# Substitutions in a minibinder against CheW

The target was the chemotaxis protein CheW from Saccharospirillaceae.

Target sequence: MAKQLSTQAATAQPTLLPTLLLPMQASQLLVPNVAMAELVAHQLPQRPAQSLPEWIQGFVQWRGESVPLVLYENYLGKRRGAESNDLRIAIMNSISDQYKGRFYGILIQGIPRMQKITEEELVTLAGVPSSGTLFEVDTPLGPADLPDLEALEAALGQALP

Starting binder: KPSVIKILIRQAIKQFLRFIKEAEEDADGGDDDEEERFLERFFHRFFEEYFEIFERFAPDGGFDSEELRRLQRSFRRYQREYRREREERDQ

All structures and effects on binding described here were computed, and none was measured.

## 1. Lys14Tyr/Phe57Leu

In the binder's first helix, Lys14 formed a salt bridge with CheW Glu150; in its second, Phe57 lay against CheW Thr15. Replacing both left the design ranked far below the starting baseline. It could not be placed reliably on the target, so its contacts were unknown. Losing either the charge pair or the broad aromatic surface might have been responsible.

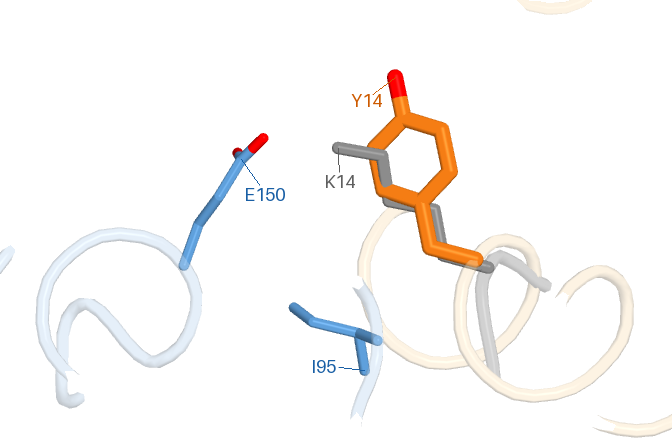
Lys14Tyr near CheW Ile95 and Glu150, with the old side chain gray, the new one orange and target residues blue. The close-ups each come from a single predicted structure, whose polar contacts are dashed; only those that persist from model to model count as bonds in the text.

## 2. Phe42Ile/Tyr50Phe

Both substitutions fell in the second helix. Phe42 touched CheW Val34, Ala37 and Asn93, while Tyr50 met CheW Leu17, Pro18, Asn33 and Val34, hydrogen bonding to Asn33 and the Pro18 backbone.

The pair was predicted to diminish binding. Ile42 reached only Ala37, and Phe50, lacking the hydroxyl, kept only Val34. Reduced packing and lost hydrogen bonding were both plausible causes.

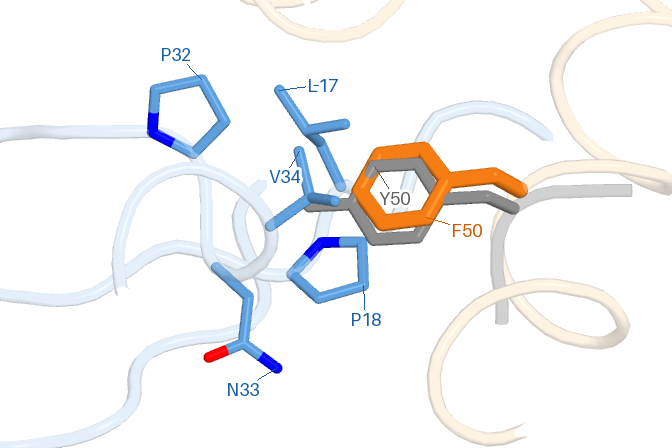
Tyr50Phe beside CheW Leu17, Pro18, Asn33 and Val34.

## 3. Val4Ala/Arg18Lys

Val4, early in the first helix, rested on CheW Leu122, Phe135 and Val137. Further along, Arg18 hydrogen bonded to CheW Ser94 and the backbones of Ser96 and Tyr99.

This design scored above the baseline and replaced it. Ala4 retained Leu122 and Phe135. Lys18 gave up the backbone bonds but kept its bond to Ser94 and met CheW Ile95, as did the binder's Gln11 and Lys14. Smaller side chains may have let the helix settle against this target loop, although neither substitution was tested alone.

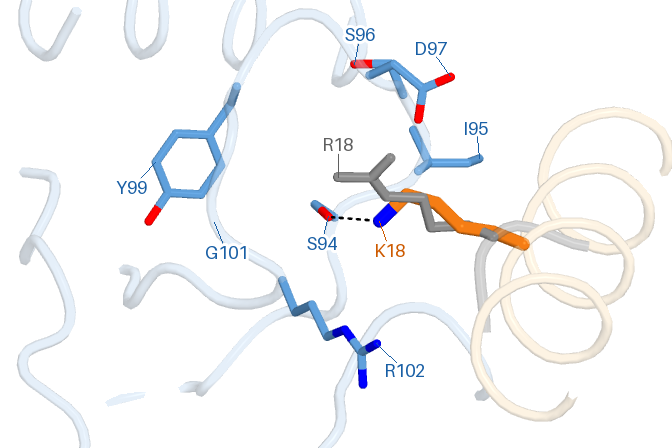
Arg18Lys beside the CheW loop containing Ser94, Ile95, Ser96 and Tyr99.

## 4. Ile5Phe/Ile7Thr/Glu35Thr

In the first helix, Ile5 contacted CheW Leu17, Glu119 and Leu122, and Ile7 contacted CheW Phe135 and Leu146. Glu35, in the second, paired with CheW Arg102 but also sat near the target's negatively charged Glu65.

Together the substitutions were predicted to boost binding, and all three entered the baseline. Phe5 extended its packing to CheW Thr15 and Thr118, while Thr7 kept the same partners. Thr35 lost the salt bridge but hydrogen bonded to Glu65 and touched CheW Phe103. Broader packing and relief of charge repulsion could each have contributed.

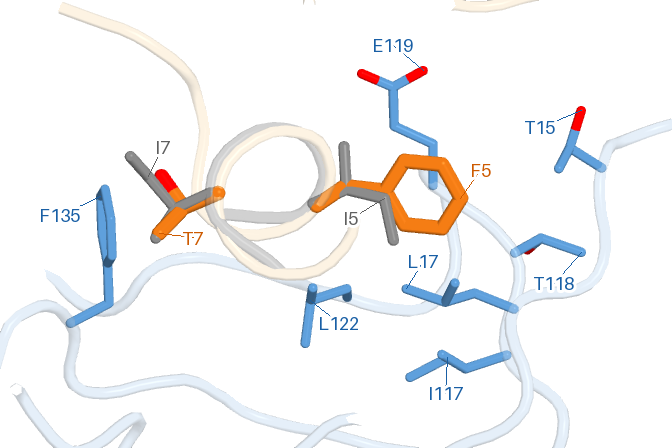
Ile5Phe and Ile7Thr with CheW Thr15, Leu17, Thr118, Glu119, Leu122 and Phe135.

## 5. Ser3Thr/Leu39Val

Ser3, in the binder's opening loop, only grazed CheW Glu119 and Phe135. Leu39, in the second helix, leaned on CheW Phe103. The design ranked lower than the baseline. Thr3 remained peripheral, whereas Val39 had no stable partner. Valine was probably too short to reach Phe103, and its branching near the backbone also suits a helix less well.

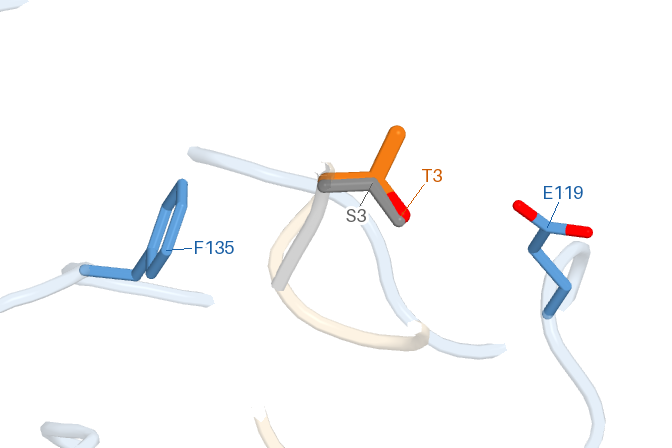
Ser3Thr near CheW Glu119 and Phe135.

## 6. Tyr50Phe/Phe57Tyr

These substitutions removed a hydroxyl from Tyr50, which bonded to CheW Asn33 and the Pro18 backbone, and added one to Phe57, which lay on CheW Thr15. The exchange was predicted to be harmful. Tyr57 preserved its contact, but Phe50 only rested against CheW Pro18 and Val34. As in design 2, the missing hydrogen bonds offered a likely explanation.

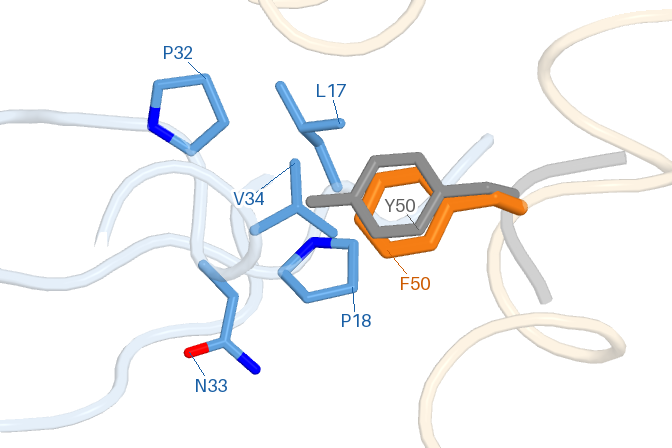
Tyr50Phe with CheW Pro18, Asn33 and Val34.

## 7. Leu8Asn/Lys18Val

In the first helix, Leu8 sat among CheW Leu17, Leu30, Val31, Pro32 and Leu146, and Lys18 ran along CheW Ser94, Ile95 and Ser96. The design scored far below the baseline, and no dependable binding arrangement emerged. Burying a polar amide among hydrophobic side chains was probably costly, though valine's inability to hydrogen bond with Ser94 could also have mattered.

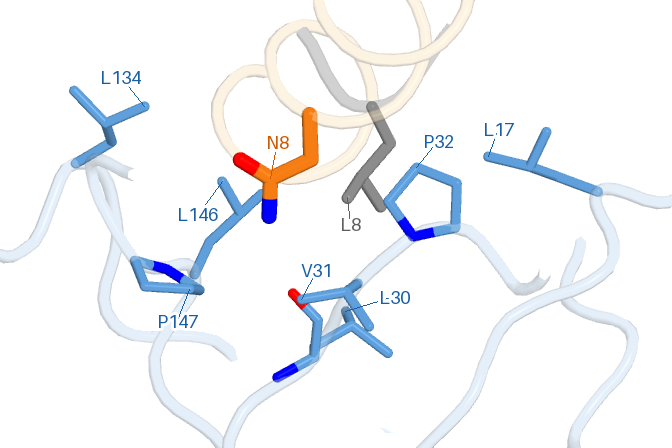
Leu8Asn, with the variant laid onto the earlier design's pose, among CheW Leu17, Leu30, Val31, Pro32 and Leu146.

## 8. Leu17Arg/Glu36Phe

Neither the binder's Leu17, in the first helix, nor its Glu36, in the second, made lasting contact with the target. Their replacement was predicted to be harmless but no help, and the baseline stood. Arg17 found no partner and Phe36 merely brushed CheW Arg102, as suited positions outside the interface. The binder's Asp26 lost its salt bridge to Arg102 without evident cost.

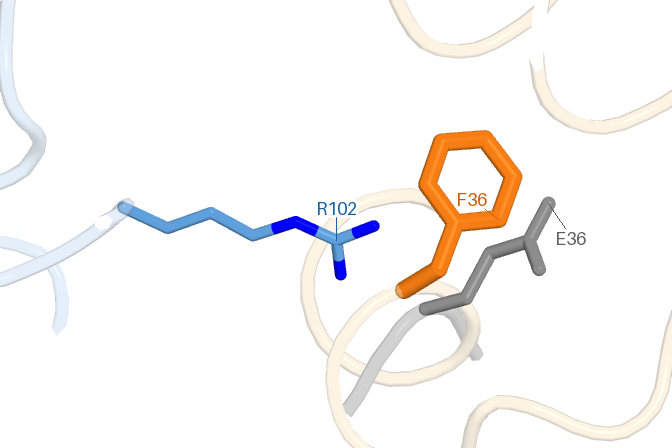
Glu36Phe near CheW Arg102.

## 9. Ala12Ile/Glu49Val

Ala12, in the first helix, faced CheW Pro32. Glu49, in the second, touched CheW Pro18 and formed a salt bridge with CheW Lys116.

The model predicted diminished binding. Both new residues kept their proline contacts, but Val49 could not pair with Lys116. Nearby, the binder's Leu8 lost CheW Val31 and its Gln11 lost Pro32, suggesting that the bulkier Ile12 might also have nudged the helix outward.

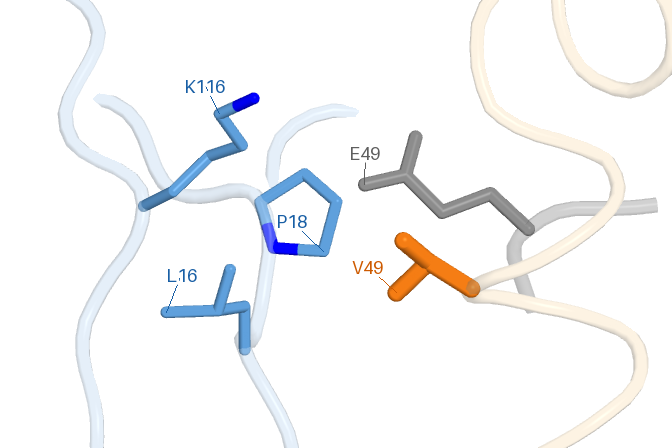
Glu49Val with CheW Leu16, Pro18 and Lys116.

## 10. Phe16Leu/Asp26Asn/Tyr50Met

Phe16 and Tyr50 converged on CheW Val34 from different helices, with Tyr50 also supplying its hydrogen bonds. Asp26, in the first helix, paired with CheW Arg102.

This combination ranked lower. Leu16 lost steady contact, Met50 only skimmed Val34, and neutral Asn26 scarcely met Arg102. Since that salt bridge had vanished harmlessly in design 8, removing the aromatic rings and the tyrosine hydroxyl seemed the likelier cause.

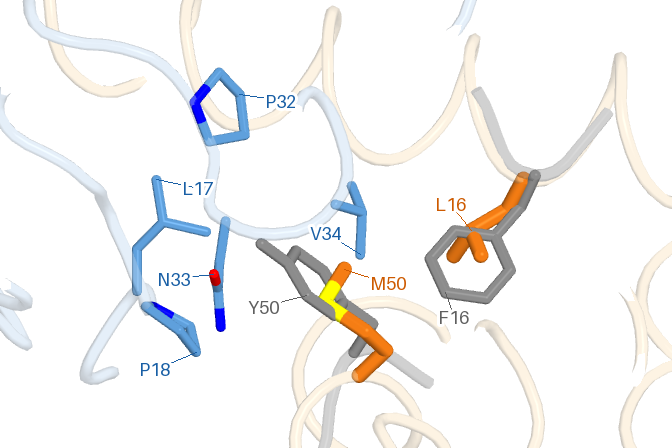
Tyr50Met and Phe16Leu around CheW Pro18, Asn33 and Val34.

## 11. Thr7Ile/Phe38Arg/Phe57Tyr

Thr7 lay against CheW Phe135 and Leu146. In the second helix, Phe38 contacted CheW Ala37, Trp62 and Arg63, and Phe57 contacted CheW Thr15.

The design scored level with the baseline, which was retained. Ile7 and Tyr57 kept their predecessors' partners, while Arg38 abandoned the packing and approached the similarly charged CheW Arg102. The contacts did not readily explain this tolerance, though a new hydrogen bond from the binder's Ser3 to CheW Glu119 may have compensated.

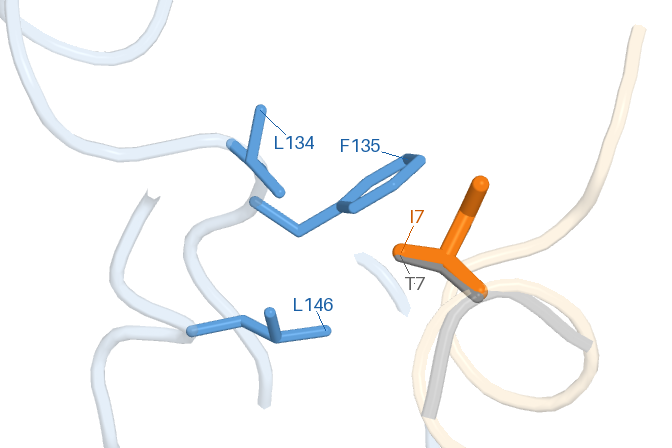
Thr7Ile beside CheW Leu134, Phe135 and Leu146.

## 12. Glu22Ile/Tyr50Phe

Glu22, in the first helix, formed a salt bridge with CheW Arg102 but lay near the acidic CheW Asp97. Tyr50 bonded to CheW Asn33 and the Pro18 backbone.

The substitutions were predicted to be harmful. Ile22 rested against Arg102, removing attraction and repulsion alike. Phe50 touched CheW Leu17, Pro18 and Val34 without hydrogen bonding. Phenylalanine here had now ranked lower alongside three different substitutions, strengthening the inference that the hydroxyl mattered.

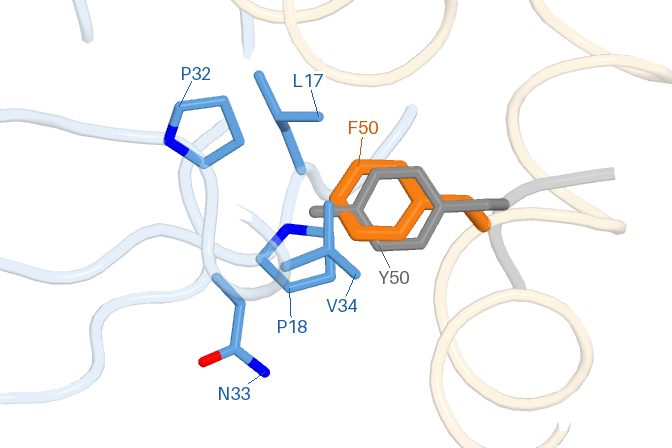
Tyr50Phe against CheW Leu17, Pro18, Asn33 and Val34.

## 13. Lys21Glu/Phe38Tyr

Lys21, in the first helix, paired with CheW Asp97, while Phe38 nestled against CheW Ala37, Trp62 and Arg63. The resulting design scored below the baseline. Glu21 had no stable contact, and Tyr38 kept Ala37 and hydrogen bonded to CheW Asn93. Because design 11 had tolerated losing the Phe38 packing, the charge reversal near Asp97 was the stronger suspect.

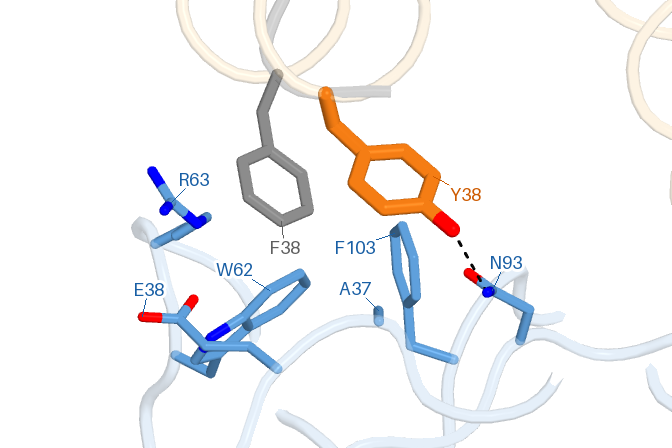
Phe38Tyr with CheW Ala37, Trp62, Arg63 and Asn93.

## 14. Phe46Tyr/Phe57Tyr

Hydroxyls were added to two second-helix rings: Phe46, which touched CheW Val34, and Phe57, which touched CheW Thr15. Predicted binding diminished. Both contacts survived and Tyr46 also reached CheW Asn33, so the local packing gave no clear reason. Tyr46 gained no hydrogen bond to offset any burial of its hydroxyl, and the binder's Gln15 lost its bond to the CheW Asn93 backbone.

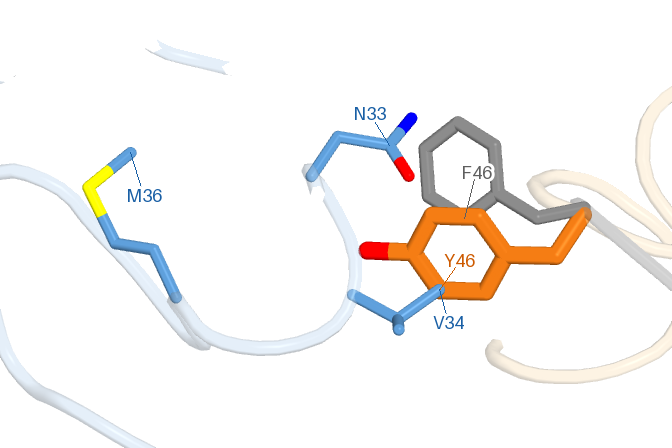
Phe46Tyr beside CheW Asn33, Val34 and Met36.

## 15. Asp26Val/Glu49Leu/Phe57Met

Asp26 and Glu49 formed salt bridges with CheW Arg102 and Lys116, respectively, and Phe57 covered CheW Thr15. With all three replaced, the design ranked far lower.

Val26 hardly reached Arg102, Leu49 retained only CheW Pro18, and Met57 lost steady contact. The large drop probably combined several losses. It echoed design 9, which removed the charge at binder position 49, and design 1, which removed the ring at position 57.

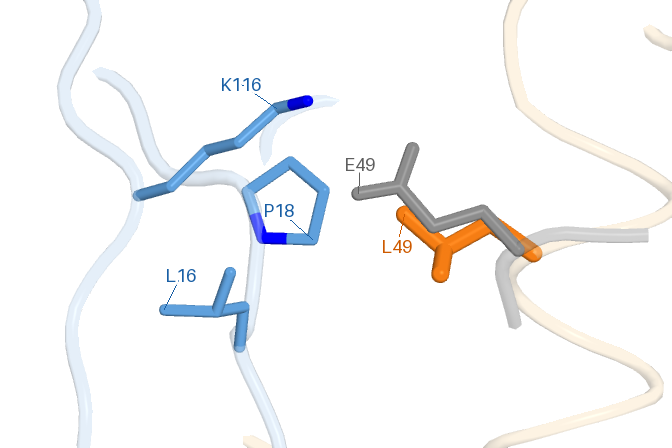
Glu49Leu with CheW Leu16, Pro18 and Lys116.

## 16. Phe38Trp/Phe46Thr

Phe38 adjoined CheW Ala37, Trp62 and Arg63, and Phe46 rested on CheW Val34. Enlarging the first and shrinking the second was predicted to be harmful. Trp38 made no lasting contact, and Thr46 only grazed Val34. Given the earlier tolerance of Arg38, lost hydrophobic cover over Val34 seemed the more likely cause.

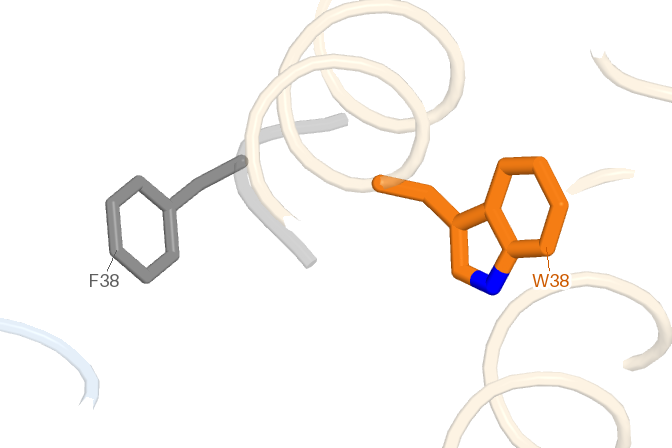
Phe38Trp, with the old binder laid onto the new pose and no target residue close enough to be drawn.

## The final binder and what CheW favored

Design 4 was the best overall, carrying Val4Ala/Ile5Phe/Ile7Thr/Arg18Lys/Glu35Thr. It ranked far above the starting binder, with a confidently predicted interface.

Final binder: KPSAFKTLIRQAIKQFLKFIKEAEEDADGGDDDETERFLERFFHRFFEEYFEIFERFAPDGGFDSEELRRLQRSFRRYQREYRREREERDQ

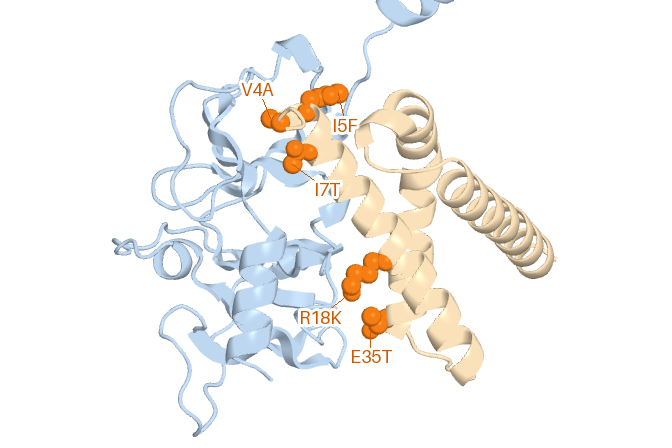
The final complex, with CheW pale blue, the binder pale orange and side chains that differ from the start as orange spheres.

The predictions favored a hydrophobic face on the binder's first helix: Phe5 across CheW Leu17 and Leu122, Leu8 in the patch around CheW Leu30 and Pro32, and small residues at positions 4 and 12. Binder Phe16, Phe42 and Phe46 gathered around CheW Val34, while Leu39 reached CheW Phe103. An aromatic ring at position 57 appeared to suit CheW Thr15.

Among polar contacts, the best supported was the binder's Tyr50, hydrogen bonded to CheW Asn33 and the Pro18 backbone. The predictions also favored binder Lys14, Lys21 and Glu49 opposite CheW Glu150, Asp97 and Lys116, Lys18 along the CheW Ser94 loop, and neutral Thr35 beside CheW Glu65. Binder positions 7, 17 and 36 seemed permissive, and the evidence at 38 was mixed.

Substitutions were always combined, so each preference remained an inference. On that evidence, the predictions favored avoiding a polar residue at binder position 8, shrinking the side chains around CheW Val34, losing the Tyr50 hydroxyl or the ring at 57, and removing or reversing the charges at 14, 21 and 49.